Designing a minibinder against a CBM-cenC domain-containing protein

Target, a CBM-cenC domain-containing protein from the Terrabacteria group (possibly one domain of it): MLQWTLSPGSNASYMISGGADLWTSAAGFNQDVGIMVSGGAYGAGTLVAWKESGGFAGTFSPNAAFVTTDLHLQAGKTYTVWLVWKANRHAPASSAIWAGAGPIGSSFSPTTLTALSL

Starting binder, 70 residues: GRPLVAIALSAWFDADGNPRVEVESDSARSIREEVRSDSEVRVRVEVVLENGETVTLTAVLPRDGRLRPE

This is the structural model for those sequences.
């Protein structure tokens, strides 16, 4: 997972975006990607946005998963934001979910979590 | 409100299996702290914005959980 913690200096809207190339080692599992937030009115952790992809392909068939949302964050409060992913149902070890495709050159594709105050 | 945050955190493994973490921001100074164990690499980055606010970024990269199984 990726996360960051933020204490805004002013009330503001934030665009939060996350992306990963997701795949499962066995066919027949979907890949879920989501944004979770804790702090303020969100409490200990709230799933605020999600997308699901997959449902086809054999092994090693990554989907470019992307999720975005707006958050209204308050000055003087501390927030933690996570990018999270899972298979859509309980998976045995033979159907593990993976993040990263490629390689292109010397690297597998990055997993990214972006924040922009609006 | 003023634009206070424009930050991207990226994490990946290179072809040799080494974990990589990158932070991009126009106005930040980074302080990196790395914690390693047999089962994961934890990279913590503290970013101080020009207005003095601190943002903490964390990537957790399992040594065997994020790459193809080769």
């Amino acid at each position: 997972m990726l996360q960051w913690t933020l204490s805004p200096g002013s009330n503001a809207s934030y665009m939060i975006s996350g992306g990963a190339d997701l795949w499962t080692s066995a066919a027949g599992f979907n890949q879920d990607v989501g944004i979770m937030v804790s702090g303020g009115a969100y409490g200990a952790g709230t799933l605020v946005a999600w997308k699901e992809s997959g449902g086809f392909a054999g092994t090693f068939s990554p989907n470019a998963a992307f999720v975005t949302t707006d958050l209204h964050l308050q000055a003087g409060k501390t927030y933690t934001v996570w990018l999270v992913w899972k298979a859509n149902r309980h998976a045995p070890a033979s159907s593990a979910i993976w993040a990263g495709a490629g390689p292109i050159g010397s690297s597998f594709s990055p997993t990214t979590l972006t924040a922009l105050s609006l | 409100g003023r634009p206070l945050v424009a930050i991207a955190l990226s994490a990946w493994f290179d072809a040799d299996g080494n974990p990589r973490v990158e932070v991009e921001s126009d106005s930040a100074r980074s302080i990196r702290e790395e914690v390693r164990s047999d089962s994961e690499v934890r990279v913590r980055v503290e970013v101080v914005l020009e207005n003095g606010e601190t943002v903490t970024l964390t990537a957790v990269l399992p040594r065997d959980g994020r790459l193809r199984p080769e």

Every structure and every change in binding described here was computed, not measured in a laboratory.

1. The first variant combined G65S and R66G, in a binder loop near the C-terminus, and was compared with the starting design as the running best. Predicted affinity was essentially unchanged, so neither edit was kept. Binder Gly65 and Arg66 had only grazed target Trp98. Ser65 grazed target Trp85 instead, while Gly66 gained a backbone-to-backbone hydrogen bond with target Ala99. These slight contacts suggest that the side chains here mattered little.

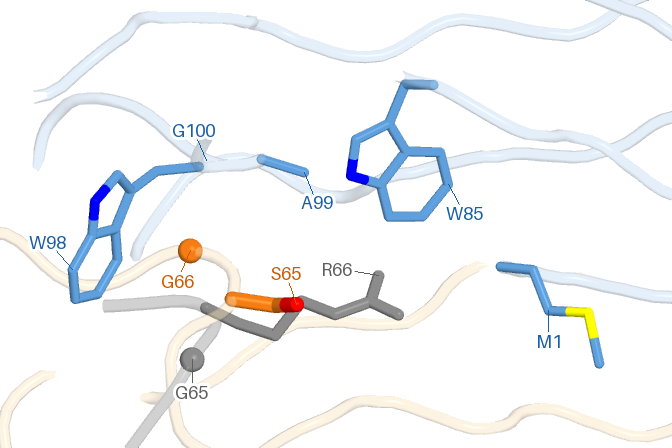
The edits R66G and G65S near target Trp85, Trp98 and Ala99, with the old side chains in gray, the new ones in orange and the target's residues in blue. Dashes in these pictures mark polar contacts in a single prediction; the text goes by what most predictions agree on, which may be fewer bonds.

2. L9M changed a residue in the middle of the binder's first strand. It left predicted affinity about where it was, and Leu9 stayed. The backbone hydrogen bond with target Leu113 persisted, and Met9 also made side-chain contact with target Leu2. Elsewhere, binder Thr58 lost its packing against target Gln3, and binder Leu67 shifted from target Phe108 to Trp85. Both side chains are nonpolar and similar in size, which probably explains the small effect.

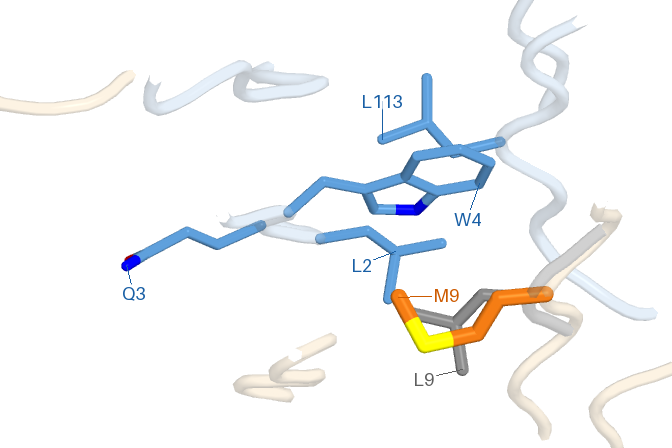
The edit L9M beside target Leu2 and Leu113.

3. The next variant carried four edits: V5R, L9I, T56I and R68N. Predicted affinity increased, and all four were carried forward into a new running best. Arg5 kept Val5's backbone hydrogen bonds to target Ser117 but gave up side-chain packing on Tyr14 and Ser117. Ile9 touched target Leu2 and kept its backbone bond with Leu113. Ile56 preserved the backbone pairing with target Thr5, while Asn68 lost Arg68's packing on Trp23 and Phe60. New contacts also appeared from binder Glu53 to target Pro8, Val60 to Met1 and Leu67 to Thr111. The Ile9–Leu2 contact is unlikely to be the whole reason, since Met9 made it too without a gain; which edit helped most cannot be told.

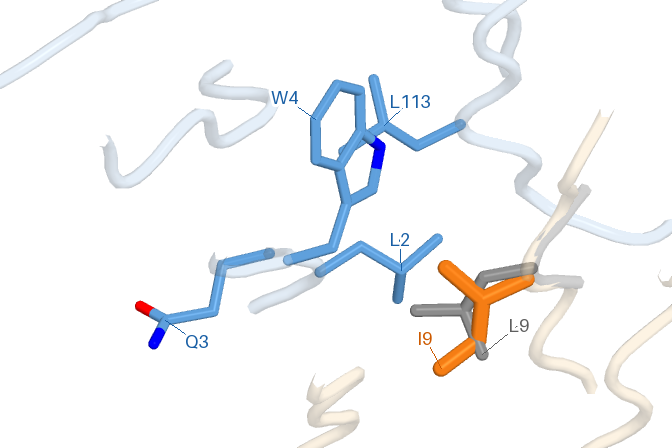
The edit L9I beside target Leu2 and Leu113.

4. A11I enlarged a small side chain on the first strand. The edit was expected to reduce affinity, and Ala11 was retained. Ile11 kept the backbone hydrogen bond with target Thr111 and even added contact with target Leu2. Yet binder Val60, on strand 5, lost both its backbone bond and its packing with target Met1. The added bulk may have disturbed the neighboring contacts, costing more than the new one returned.

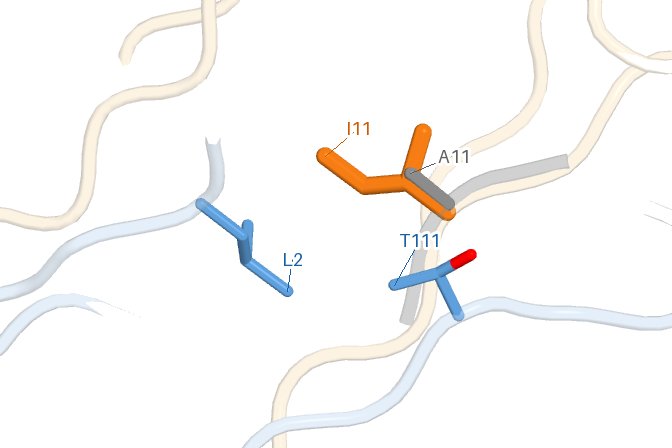
The edit A11I beside target Leu2 and Thr111.

5. P69H altered the loop just before the binder's C-terminus. No real change in affinity was predicted, and the running best kept Pro69. In that design Pro69 rested against target Trp85 and Ile97, whereas His69 made no lasting contact with the target. Since losing that nonpolar contact cost nothing noticeable, this end of the binder probably contributed little through residue 69.

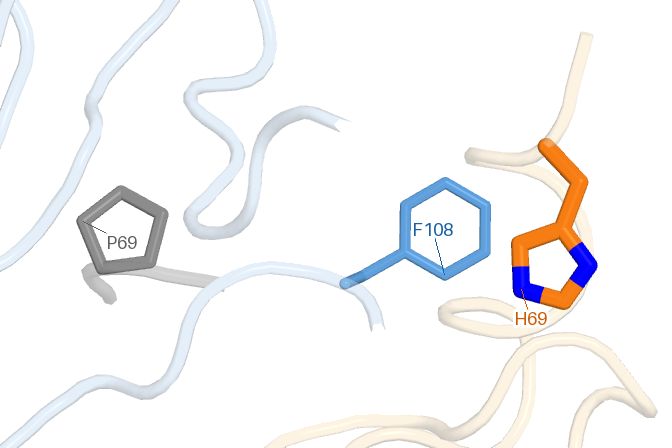
The edit P69H, with the old binder laid onto the new pose and target Phe108 drawn.

6. Four edits were made together: I7V, A8T, L67K and E70K. Predicted affinity decreased, and none was adopted. Val7 kept the backbone bond with target Ala115, and Thr8 added a hydrogen bond to target Thr114. Leu67, however, had packed against target Trp85, Ala99 and Thr111, while Lys67 only grazed Trp98. Binder Glu53 also lost its contact with target Pro8, and Lys70 lost Glu70's slight touch on target Lys86. Replacing a nonpolar side chain with a charged one at 67 is a plausible cause, but the group does not isolate it.

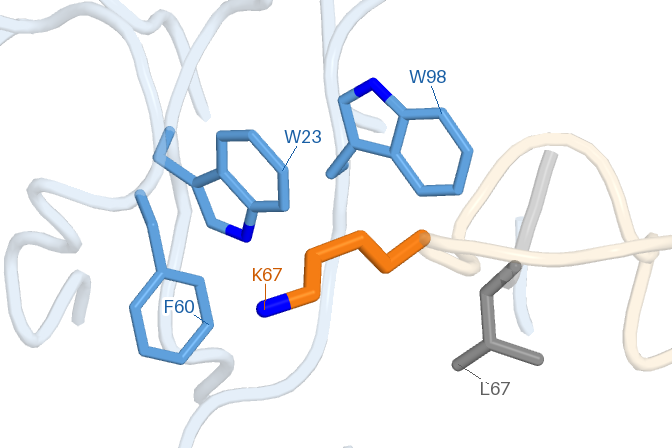
The edit L67K, with the old binder laid onto the new pose and target Trp23, Phe60 and Trp98 drawn.

7. I7L was then tried alone on the first strand. It was predicted to bind about as well as the running best, which kept Ile7. The backbone hydrogen bond with target Ala115 was the listed contact both before and after. Isoleucine and leucine are equally greasy and equal in size, so a near-neutral result is unsurprising.

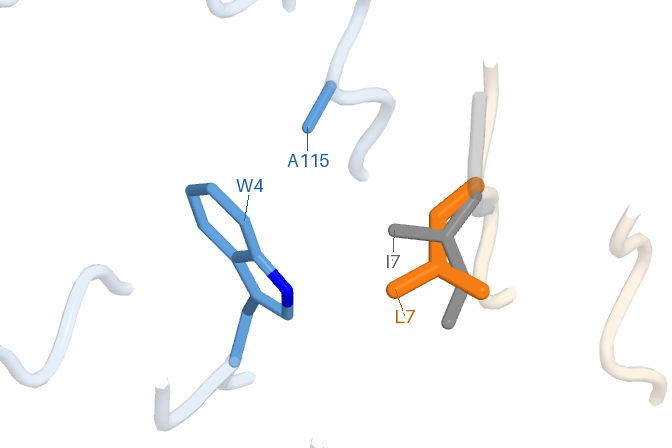
The edit I7L near target Trp4 and Ala115.

8. V60Y placed an aromatic residue at the end of strand 5. This edit was expected to reduce affinity, and Val60 remained. Tyr60 still paired with target Met1 through the backbone and still packed on it; the only listed loss was binder Leu67's contact with target Thr111. These contacts explain little of the drop. Tyrosine's greater size may simply have been harder to accommodate.

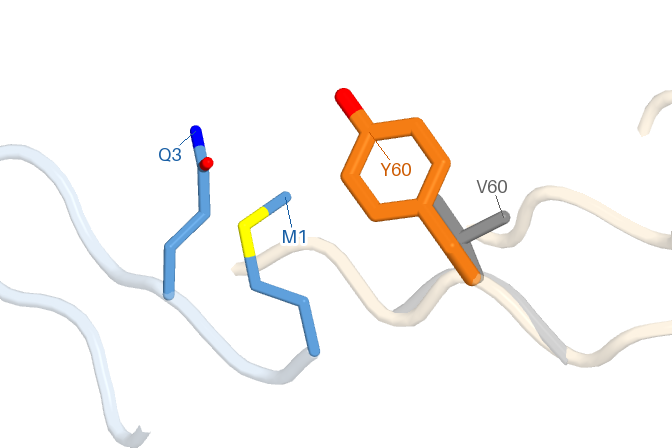
The edit V60Y beside target Met1 and Gln3.

9. I9D and L67V were introduced together. Predicted affinity fell sharply, and both were rejected. In the running best, Ile9 packed on target Leu2 and paired with Leu113, while Leu67 lay against Trp85, Ala99 and Thr111. The variant's predicted complex was too uncertain for its new contacts to be read. A negative charge beside nonpolar Leu2 is a likely problem, though the shorter Val67 could have contributed.

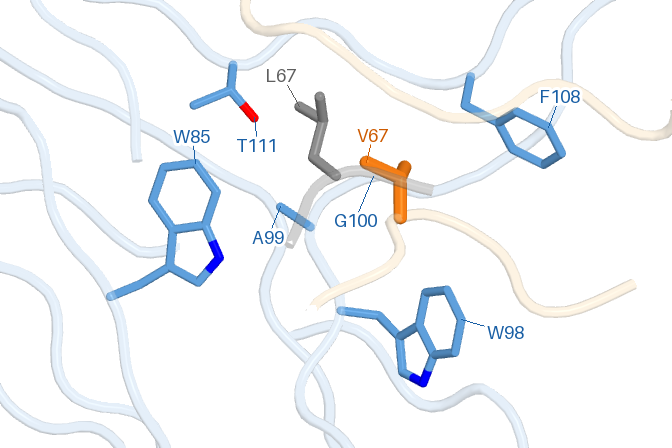
The edit L67V near target Trp85, Trp98, Ala99 and Thr111.

10. T58Q lengthened a polar side chain on strand 5. Predicted affinity held steady, and Thr58 was kept. Either residue formed a backbone hydrogen bond with target Gln3 and packed against it. With polarity and contacts both preserved, the extra length appeared to be tolerated without offering an advantage.

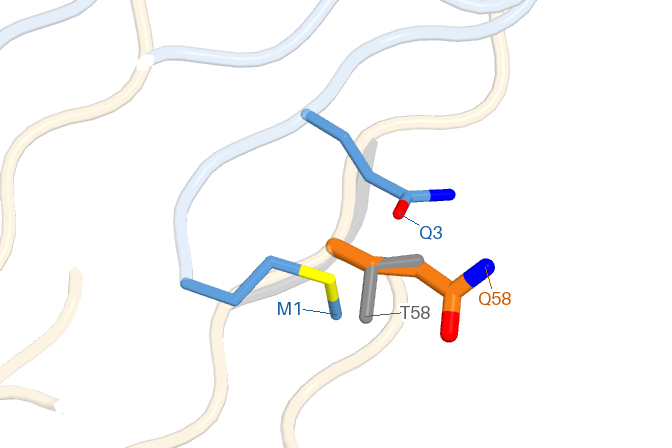
The edit T58Q beside target Met1 and Gln3.

11. This variant joined S10A, F13V, L57I and P69L. A large loss of affinity was predicted, so all four were dropped. Before the edits, binder Ser10 hydrogen-bonded to target Thr112, Phe13 paired through its backbone with Phe108, Leu57 packed on Trp4, and Pro69 touched Trp85 and Ile97. Afterward, no trustworthy arrangement was predicted, so the fate of those contacts is unknown. Losing the aromatic bulk of Phe13 may have hurt, but blame cannot be divided among the four.

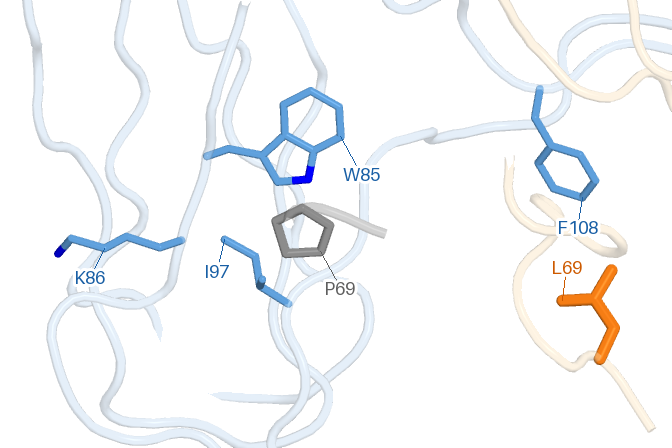
The edit P69L, with the variant laid onto the earlier design's pose near target Trp85 and Ile97.

12. S10R was a single edit on the first strand. It was expected to enhance affinity, and Arg10 entered the new running best. Ser10's hydrogen bond to target Thr112 gave way to packing by the arginine side chain on that same residue. Binder Leu4 gained a hydrogen bond from its backbone to target Tyr14, although Val60 lost its packing on Met1. Arginine's longer side chain probably offered more contact surface than serine, enough to offset the lost bond.

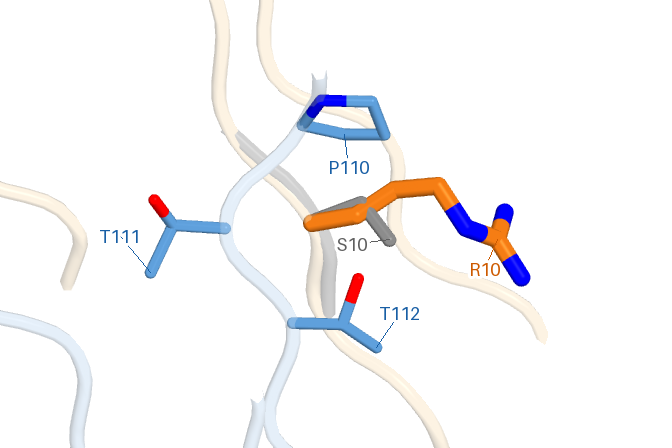
The edit S10R beside target Thr111 and Thr112.

13. L4F and I7L were made together near the binder's N-terminus. Predicted affinity increased again, and both edits were carried forward. Leu4 had packed only on target Tyr14; Phe4 reached Trp4, Leu6, Tyr14 and Ala115 while keeping its backbone hydrogen bond to Tyr14. Leu7 retained its pairing with Ala115 and added packing on Trp4. Binder Gly1 and Arg2 also gained hydrogen bonds to target Ser10 and Ser117, while Arg5 lost one of its two backbone bonds to Ser117. Phe4's large aromatic surface suits these mostly nonpolar neighbors and may have driven the gain, as I7L alone had been neutral in an earlier background.

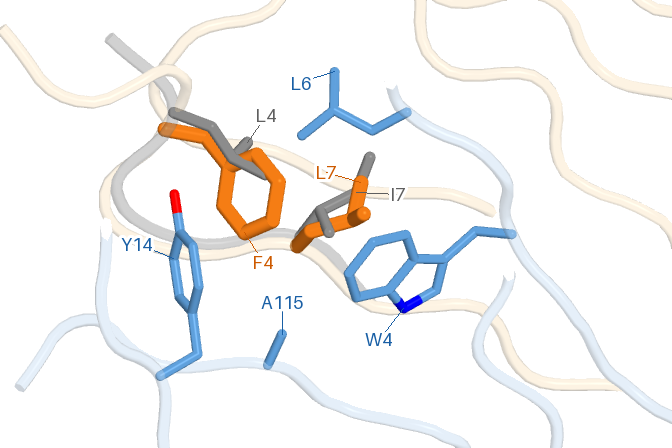
The edits L4F and I7L around target Trp4, Leu6, Tyr14 and Ala115.

14. F4T, R10S, A11P and R66H were combined. The group was predicted to weaken binding severely, and the running best was left intact. Phe4's broad packing, Arg10's contact with target Thr112 and Ala11's backbone bond with Thr111 were all at stake, and the predicted pose was too unreliable to show what survived. Small, polar Thr4 would be a poor substitute for an aromatic ring beside Trp4, Leu6 and Tyr14, but any of the edits may share the blame.

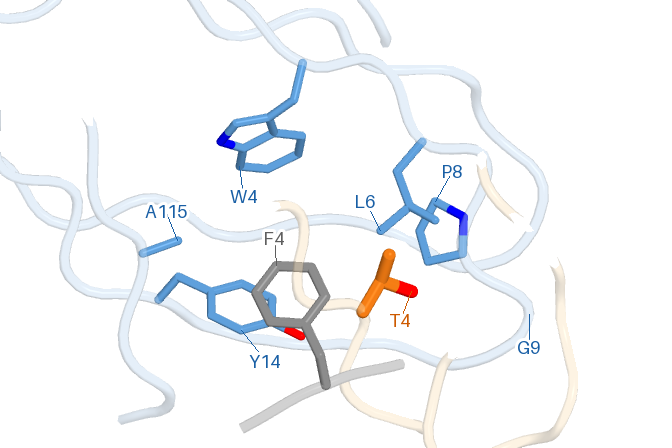
The edit F4T, with the variant laid onto the earlier design's pose near target Trp4, Leu6 and Tyr14.

15. A59L tested a larger nonpolar side chain on strand 5. Predicted affinity dropped steeply, and Ala59 was restored. Ala59 had brushed target Met1 and Leu2; Leu59 brushed only Met1. So small a difference does not account for so large a loss. Leucine's added bulk may have fitted poorly here, though the contacts do not show how.

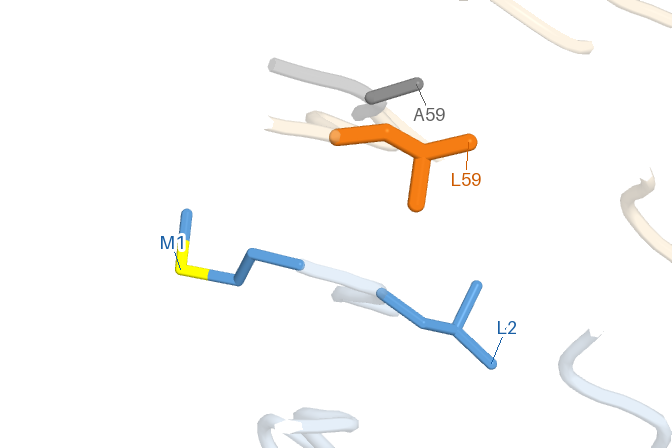
The edit A59L beside target Met1 and Leu2.

16. Here the edits were R2M, R5G, A11M and V55I. They were expected to reduce affinity greatly, and none was retained. Arg2 had hydrogen-bonded to and packed on target Ser117, Arg5 and Ala11 had paired through their backbones with Ser117 and Thr111, and Val55 had packed on Trp4. No dependable pose was obtained for comparison. Extra bulk at position 11 is one plausible cause, since A11I alone had also been unfavorable, but the other edits cannot be excluded.

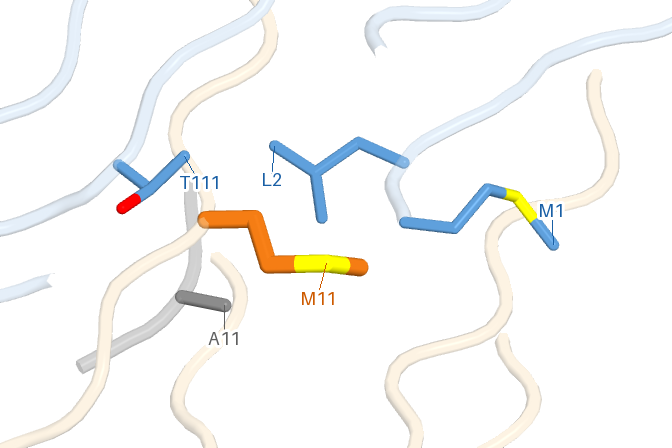
The edit A11M, with the variant laid onto the earlier design's pose near target Leu2 and Thr111.

17. R10E, W12V, D14Q and I56T formed the next group. Predicted affinity decreased, and the running best was unchanged. Glu10 hydrogen-bonded to target Thr112 and touched Pro110, and Gln14 gained hydrogen bonds to Ser106 and Ser107. Thr56 kept its backbone bond with Thr5. Val12 still packed on Ser107 and Pro110 but lost Trp12's hydrogen bond to Ser107. Losing tryptophan's large aromatic surface may have outweighed the added polar contacts, though the edits were not separated.

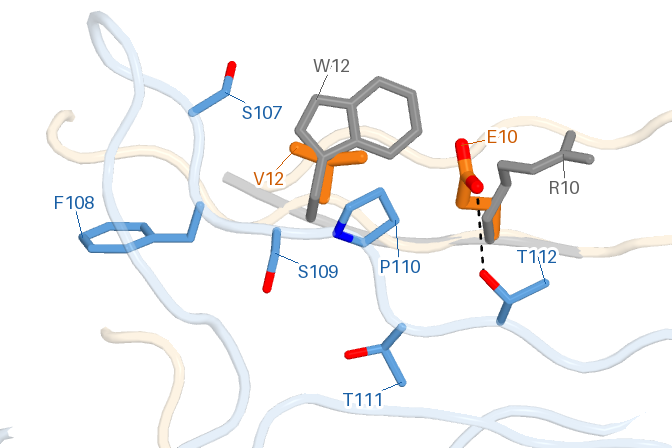
The edits W12V and R10E near target Ser107, Pro110 and Thr112.

The overall best was therefore the design reached with L4F and I7L, which also carries V5R, L9I, S10R, T56I and R68N. Its predicted affinity was far higher than the starting design's.

Final binder: GRPFRALAIRAWFDADGNPRVEVESDSARSIREEVRSDSEVRVRVEVVLENGETVILTAVLPRDGRLNPE

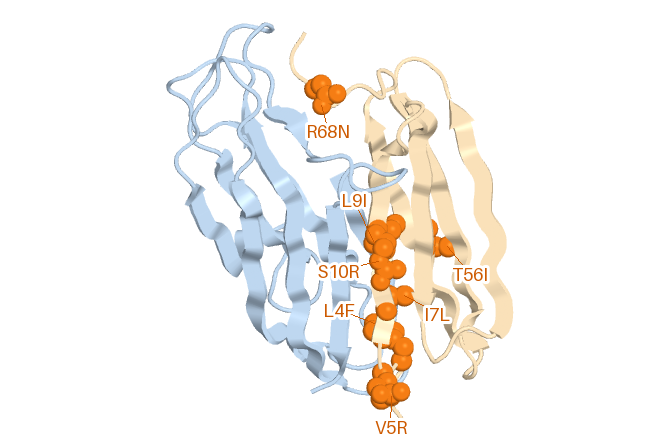
The whole final complex, with the target in pale blue, the binder in pale orange and the side chains that differ from the start as orange spheres.

What this target wants from a binder, as far as the predictions show, is two strands that pair with it through their backbones. Binder residues 7, 9, 11 and 13 meet target Ala115, Leu113, Thr111 and Phe108; residues 56, 58 and 60 meet Thr5, Gln3 and Met1.

Between those bonds, the predictions favor nonpolar side chains at positions 4, 7 and 9, facing target Trp4, Leu6, Tyr14, Leu2 and Leu113. Phenylalanine looks best at 4, leucine or isoleucine serves at 7, and position 9 accepts several greasy residues but probably not aspartate. Arginine at 10 has the clearest support, having improved the prediction alone. Tryptophan at 12 and leucine at 67 seem worth keeping, although their replacements were tested only in groups.

Positions 11 and 59 should stay small, and valine is preferred to tyrosine at 60: enlarging any of these three was unfavorable on its own. Position 58 tolerates threonine or glutamine, and residues 65, 66 and 69 offer little leverage from the edits tested there alone or as a pair. Above all, an added contact is no guarantee of a better design; Ile11 gained one and was still predicted to bind less well.